Editing a minibinder against an Aspergillus AA1-like protein

The target is an AA1-like domain-containing protein from Aspergillus, possibly a single domain of it: MKFTACSLLLAASSALAAPALTARGGSLTLTDFTARASAQSRTSTISFTLEDAVNYPDDTPTNCQLIWGPNGGLPIENACENDQYLVRFANGRPSISGFTLELERVSGPVAQQGFVTINESDEYTCAYSQGVETCTHSVPIVVPV

The starting binder is a helical miniprotein of 74 residues: MSKEELFERLKKIFEEFKEIAKKENDEDLVAALEYFLERAKKYIYNIEEFVEDFIEFVKQNFSNGKEIVKKYLQ

Predicted structure:
């Protein structure tokens, strides 16, 4: 019997195990996800509710907000009410119609970090009315962490 | 007037205000004007409402803003 056959079986098992590695720490769920941009105030905001019902079921869902200016040069104000969670943009000069968020739980027995890219789609739609561009996500956003 | 014609007039107004903001070294105001133009293009179906919002913006940010707008949107 050759070790070559065992090596091929281990490689196949490693490929099948890759999907399970994407679930480390579970996922974060973002709900009530709304972004607004106002030219009058020269500001944009993203607001959402964040929770991890699997790893932290006793925690109250937390509200998070990011605030920035249109040129990307203004300071980003970003916070969750539960300061165990951090939220930030993962890249450059964001538009409310397309961006990548980095979300992190920085304490507790299950530390988490995940990224989500959001663009206009059937689920994330944008419109302009009364001086404000508003984008809303119609279903919960699930962020693997 | 057509929505496209209104947009082209709005572009000309934006360039004039952008030059004023550049002369004052107000980079945030230049960026805000560029954002307005991009949104006017994206949401051209609402451009008449957008023009009203733009007029309010320039009245707040430029001392001669109302006068300049009248020149292009009579």
């Amino acid at each position: 019997m050759k070790f070559t056959a065992c090596s091929l079986l281990l490689a196949a098992s490693s490929a099948l195990a890759a999907p399970a590695l994407t679930a480390r720490g579970g996922s974060l769920t973002l709900t009530d996800f709304t972004a607004r941009a106002s030219a009058q105030s020269r500001t944009s905001t993203i607001s959402f509710t964040l929770e991890d019902a699997v790893n932290y079921p006793d925690d109250t869902p937390t509200n998070c907000q990011l605030i920035w200016g249109p040129n990307g040069g203004l300071p980003i104000e970003n916070a969750c009410e539960n300061d165990q969670y951090l939220v930030r943009f993962a890249n450059g000069r964001p538009s409310i119609s397309g961006f990548t968020l980095e979300l992190e739980r920085v304490s507790g027995p299950v530390a988490q970090q995940g990224f989500v890219t959001i663009n206009e789609s059937d689920e994330y739609t944008c419109a302009y009315s009364q001086g404000v561009e508003t984008c809303t996500h119609s279903v919960p956003i699930v962020v693997p962490v | 007037m057509s929505k496209e014609e209104l947009f082209e007039r709005l572009k000309k107004i934006f360039e004039e205000f952008k030059e004023i903001a550049k002369k004052e070294n107000d980079e945030d105001l230049v960026a805000a004007l560029e954002y307005f133009l991009e949104r006017a293009k994206k949401y051209i179906y609402n451009i008449e409402e957008f023009v009203e919002d733009f007029i309010e913006f320039v009245k707040q940010n430029f001392s001669n803003g109302k006068e300049i707008v009248k020149k292009y949107l009579q």

The site combines target strands carrying A37, R42, Y128 and E133 with loops carrying A39, Q40, P70, N71, E120, Q130 and G131. The binder meets it with helix 2, helix 3 and the loop between them. Every structure and outcome described here is computed, and none has been measured. Each trial edits the best design so far, called the parent, and is compared with it.

The first trial, A31E/A32F, is annotated as affinity-reducing in the prediction. In helix 2 of the parent, A31 rests against target N71, and A32 grazes target R42 and P70. The variant has no reliable bound structure, so crowding by the larger side chains is only a guess. The parent stays.

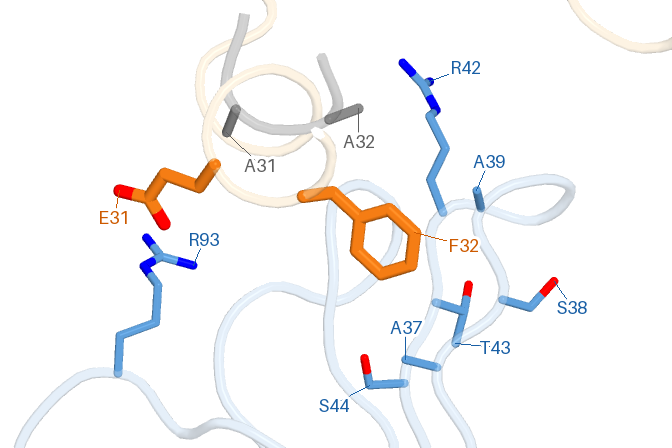
A31E/A32F near target A39, R42 and R93, with old side chains in gray, new ones in orange and target residues in blue. Throughout, dashed lines are the polar contacts of just the one model drawn; a bond that most other predictions lack is treated as absent in the text.

If D28N/A32F/N46L is engineered into the binder, the target is expected to find it a looser partner. In helix 2, position 28 trades its hydrogen bond to target N71 for bonds to the backbone of target G69, P70 and G72, while F32 lies against target S38, A39 and R42. In the loop, L46 cannot keep asparagine's hydrogen bond to the target Y128 backbone. Binder K42 also loses its salt bridge to target E133. The new contacts apparently do not repay the losses, and the edits are dropped.

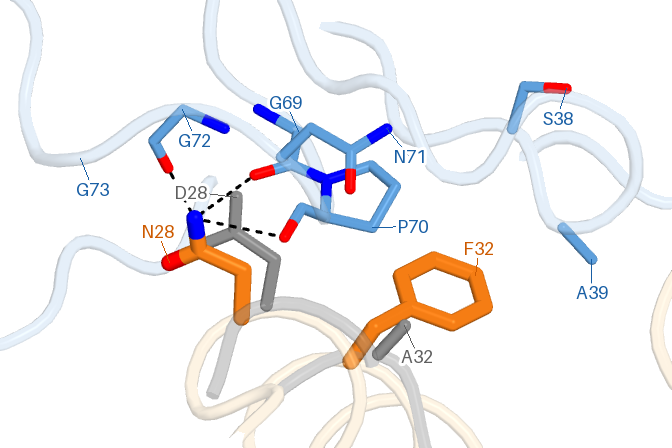
D28N/A32F near target A39, P70 and N71, with the old binder overlaid on the new pose.

Introduced alone, L29H is a predicted setback for binding. The binder's leucine, in helix 2, lies against target R42. A shorter-reaching, more polar ring may cover the arginine's aliphatic stem less well, but no dependable pose shows this. Leucine stays.

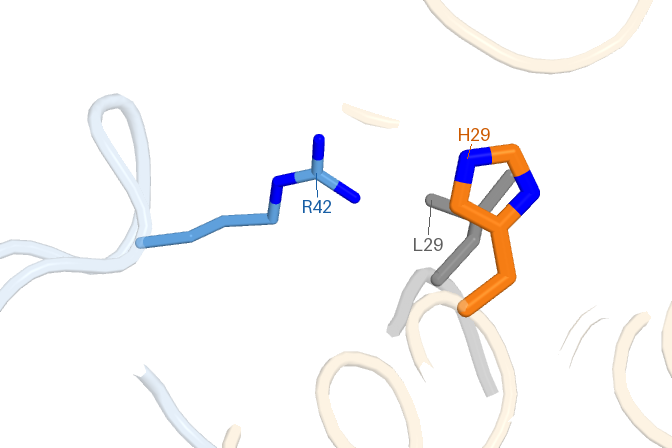
L29H beside target R42.

Judged against the parent, the F36M/E49L variant has a looser modelled hold. Binder F36, in helix 2, covers target A39, while E49, in helix 3, touches target S129 and hydrogen-bonds to the Q130 backbone. The edits remove a ring and a polar group, but the variant's placement is too uncertain to say which matters. Neither is kept.

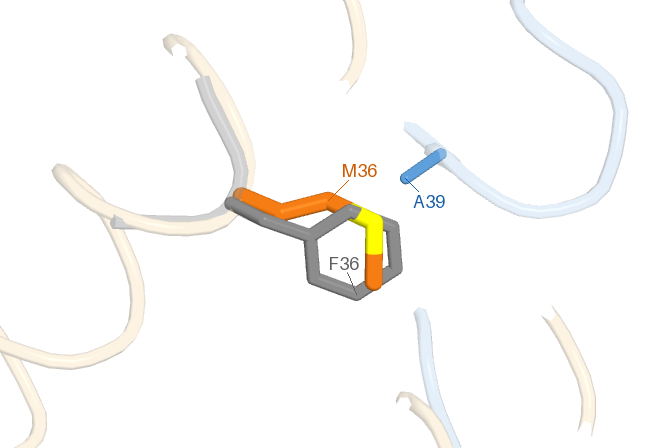
F36M beside target A39.

For R39W/K42I/D53F, the predicted call is greatly reduced binding. In the parent, R39 forms a salt bridge with target E133, and K42 with target E120 and E133. D53, in helix 3, hydrogen-bonds to target Q40, Y128 and G131. Hydrophobic side chains cannot replace the bonds these charged groups make, which may explain why no convincing complex emerges. The parent stands.

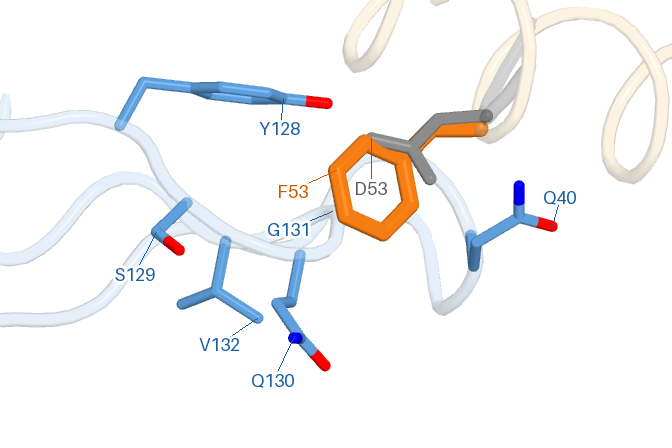
D53F near target Q40, Y128 and G131, with the variant overlaid on the parent's pose.

With Y35M/R39F, predicted binding improves. In helix 2, M35 gives up tyrosine's hydrogen bond to target E133 but keeps contact with A37 and reaches the target's A39. Binder F39 exchanges the salt bridge for packing against target A37, Y128 and E133. This patch seems to reward nonpolar cover, perhaps because binder K42 and Y43 still supply polar partners for the glutamate. The pair shares the credit, and this design becomes the parent.

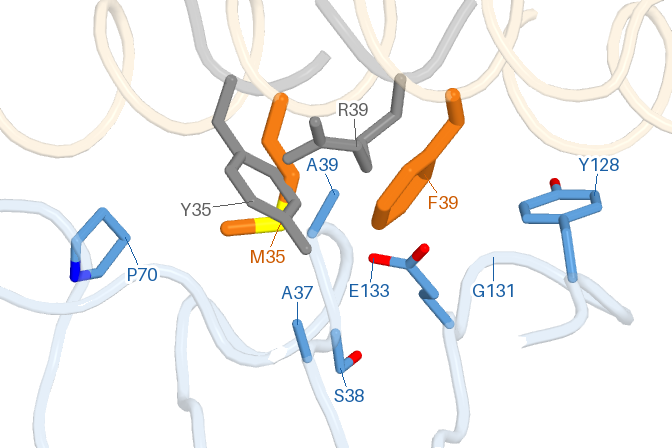
Y35M/R39F among target A37, A39, Y128 and E133.

The computed annotation for A32R/E49N/E56L is affinity-reducing. Binder R32 hydrogen-bonds to the backbone of target A39 and Q40, but brings its positive charge close to target R42. In helix 3, positions 49 and 56 lose what slight contact they had. Binder D28 gains a salt bridge to target R42, while N61 loses its hydrogen bond to it. Repulsion may contribute, and the edits are discarded.

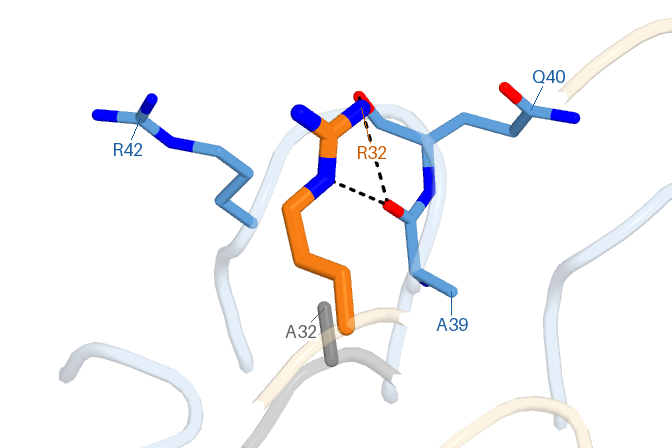
A32R near target A39, Q40 and R42.

If L29R/A31M/D53T is built in, the target is predicted to find the binder a far looser partner. In the parent, L29 meets target R42, A31 meets target P70, and D53 hydrogen-bonds to target Y128 and G131. Like charges, added bulk and a missing carboxylate are all plausible causes, and there is no trustworthy pose to separate them. Nothing is carried forward.

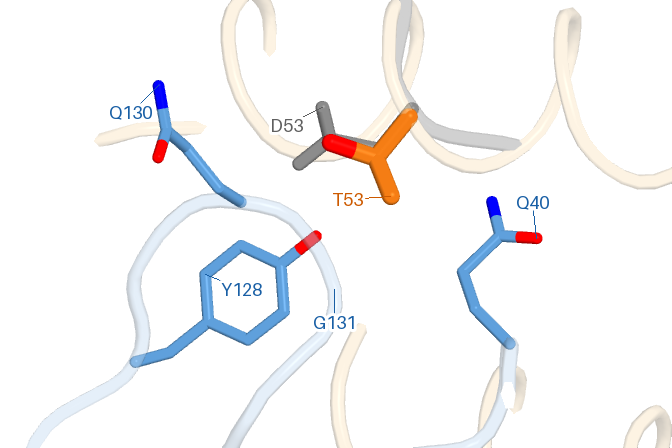
D53T near target Y128, Q130 and G131, with the variant overlaid on the parent's pose.

Introduced together, F39M/K42Q/E56D are a large setback for modelled binding. They remove the binder ring that lies on target Y128, neutralize the lysine paired with target E120 and E133, and shorten a side chain that only brushes target Q40. The lost charge is a reasonable suspect, although the bound arrangement is unresolved. The parent is retained.

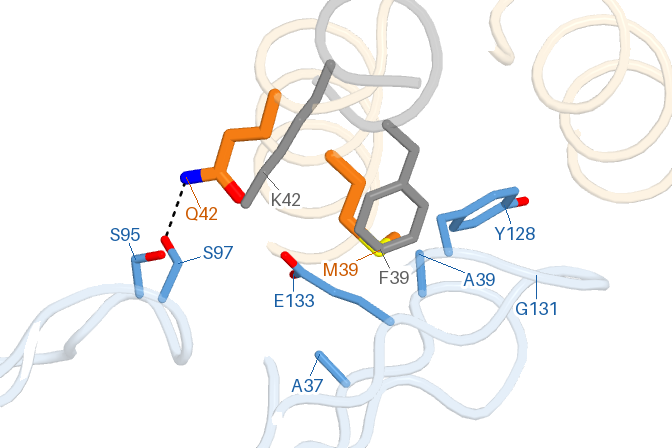
F39M/K42Q near target Y128, G131 and E133.

Compared with the parent, the F50I variant has a firmer predicted hold. This helix 3 position lies against target Y128 both before and after the edit. Binder E49 now also meets that tyrosine, while F39 loses contact with target A37. The smaller, branched side chain may let the helix settle better around the ring, though the contacts do not fully explain the gain. I50 joins the parent.

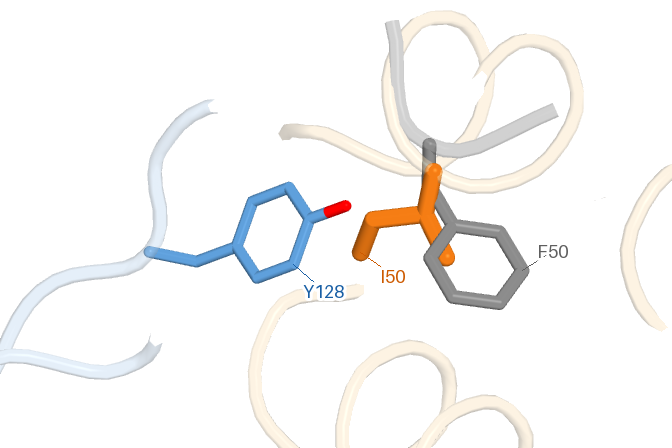
F50I beside target Y128.

For F39M on its own, the predicted call is reduced binding. The binder's phenylalanine spans target Y128 and E133, whereas methionine reaches only Y128. With these neighbors, including binder M35, the flexible chain apparently covers less than the flat ring. F39 stays.

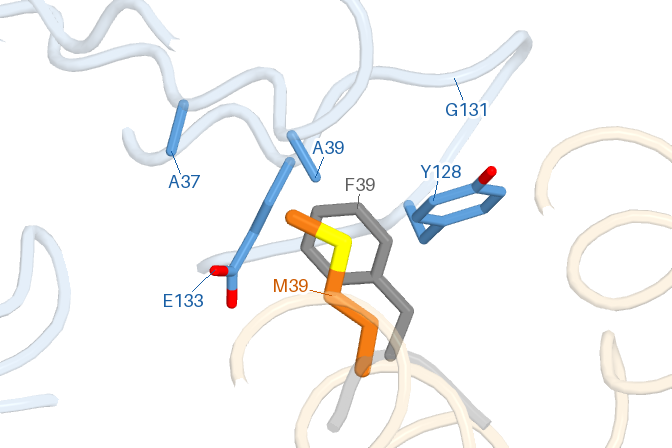
F39M near target A37, Y128 and E133.

With K42L, computed binding weakens. The binder's lysine, at the end of helix 2, forms salt bridges with target E120 and E133, while leucine merely skims E133. Binder F39 gains contact with target G131, which does not compensate. This single edit suggests that the acidic pair needs a positive partner, and lysine is kept.

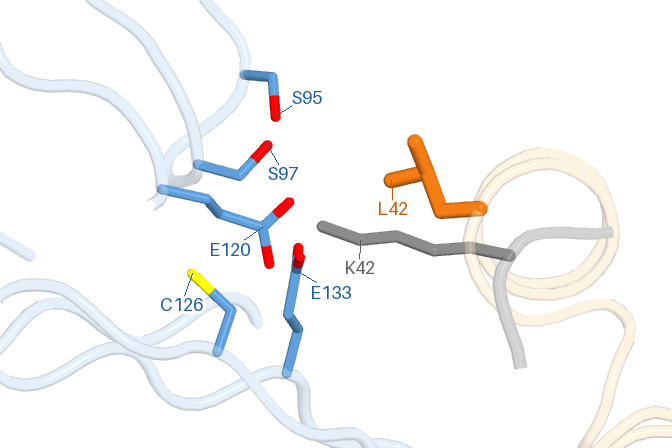
K42L near target E120 and E133.

D28N/F39M is annotated as lowering predicted affinity. Binder N28 loses aspartate's hydrogen bond to target N71 and only grazes target R42 and P70. M39 again reaches target Y128 without E133. Since F39M is unfavorable alone in this parent, the effect of D28N remains unclear. Both are dropped.

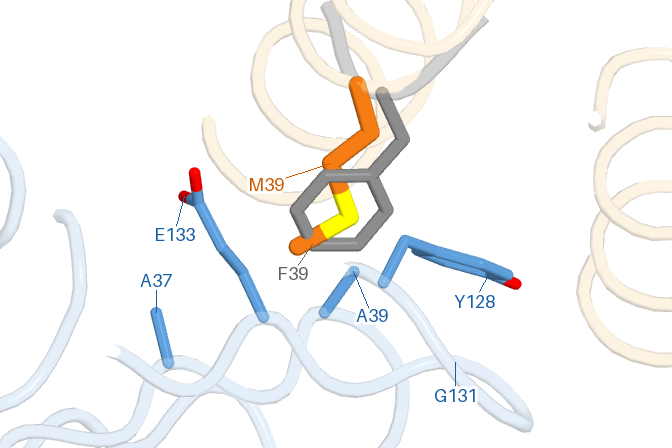
F39M near target Y128, G131 and E133.

If F36I/D53L/F57Q is engineered in, the target should find the binder a looser partner, according to the prediction. Binder I36 still meets target A39. L53, however, loses the hydrogen bonds to target Y128 and G131, and Q57, in helix 3, loses phenylalanine's packing against target Q40. Binder Y43 also slips off target C126. Helix 3 appears less well anchored, and the parent stays.

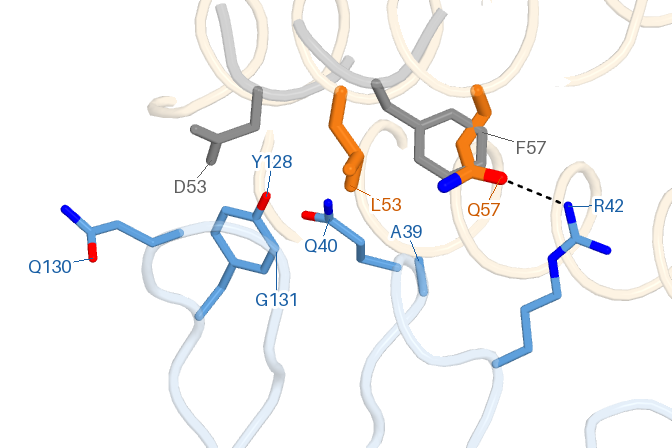
D53L/F57Q near target Q40, Y128 and G131.

Introduced into the parent, K42P/E49K/D53S is a major predicted setback. Proline removes the binder's salt bridges to target E120 and E133 and may distort helix 2. The other edits replace acidic side chains at positions that contact target Y128 and Q130. No reliable complex is obtained, so the damage cannot be apportioned, and none of the edits is kept.

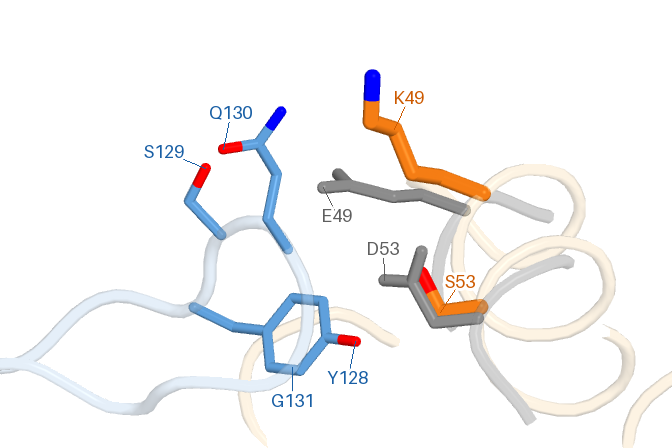
E49K/D53S near target Y128, Q130 and G131, with the variant overlaid on the parent's pose.

Judged against the parent, the M35F/F39M/N46L variant is modelled to hold the target more firmly. Binder F35 keeps contact with target A37 and A39, gives up S38, and extends to G131, V132 and E133. M39 now touches both target Y128 and E133. L46 settles against Y128, where the parent's asparagine had no lasting contact, while binder D53 loses its bond to the target G131 backbone.

F39M and N46L have each appeared in weaker variants, so context evidently matters. Perhaps a ring at position 35 takes over some of the cover provided at 39, but no variant isolates that effect. All three edits pass into the parent.

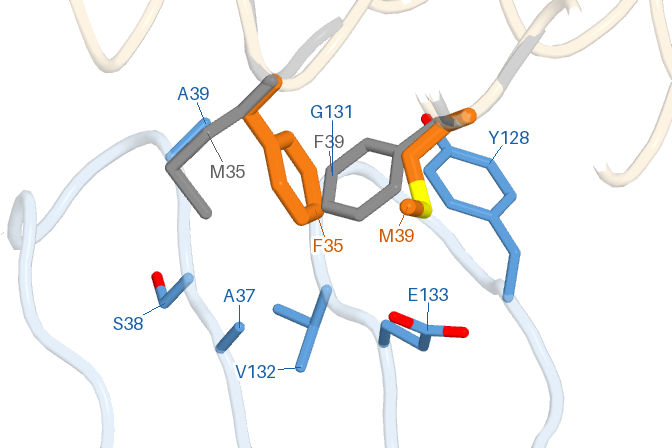
M35F/F39M among target A37, Y128, V132 and E133.

For F36V/K42H, the predicted call is sharply reduced binding. Binder F36 covers target A39 and G131, whereas valine scarcely reaches A39. H42, shorter than lysine and probably mostly neutral, offers a hydrogen bond to target E120 in place of the salt bridges. Binder F35 also withdraws from target G131 and V132. Packing and charge pairing seem to suffer together, and the parent stands.

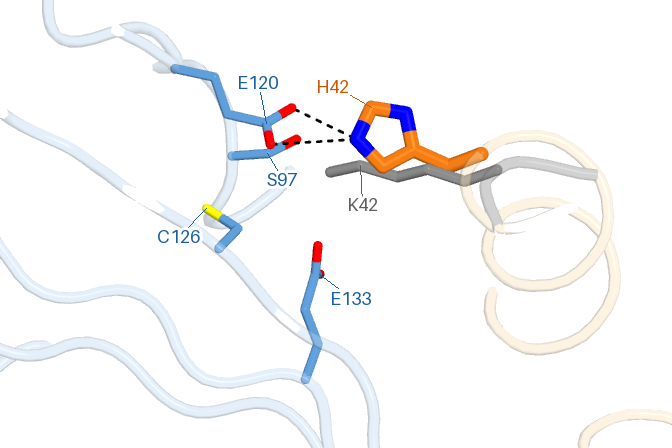
K42H near target E120 and E133.

The best design overall carries Y35F/R39M/N46L/F50I relative to the start. It is predicted to bind far better, with a confidently modelled interface: MSKEELFERLKKIFEEFKEIAKKENDEDLVAALEFFLEMAKKYIYLIEEIVEDFIEFVKQNFSNGKEIVKKYLQ

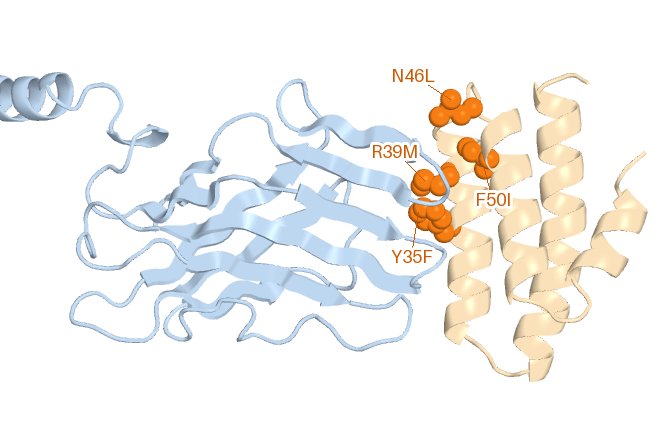
The final complex, with the target in pale blue, the binder in pale orange and side chains that differ from the start as orange spheres.

For this target, the predictions favor broad nonpolar cover held by well-placed polar anchors. Aromatic rings at binder positions 35 and 36 cover the small target residues A37, A39 and G131, with F57 also meeting A39. Target Y128 is best surrounded by binder M39, Y43, L46 and I50. Position 39 suits phenylalanine beside M35, and methionine only in the company of F35 and L46.

The favored anchors are binder K42, facing target E120 and E133, and D53, hydrogen-bonded to target Y128. Every variant replacing either is predicted to bind less well, although only K42 is tested alone. Binder Y43 and N61, never edited, add hydrogen bonds to target E133 and R42. The predictions argue against losing the charge at 42, removing the ring at 36, replacing L29 or placing a positive side chain near target R42. Enlarging binder A31 or A32 also fares poorly, though that evidence comes only from combined edits.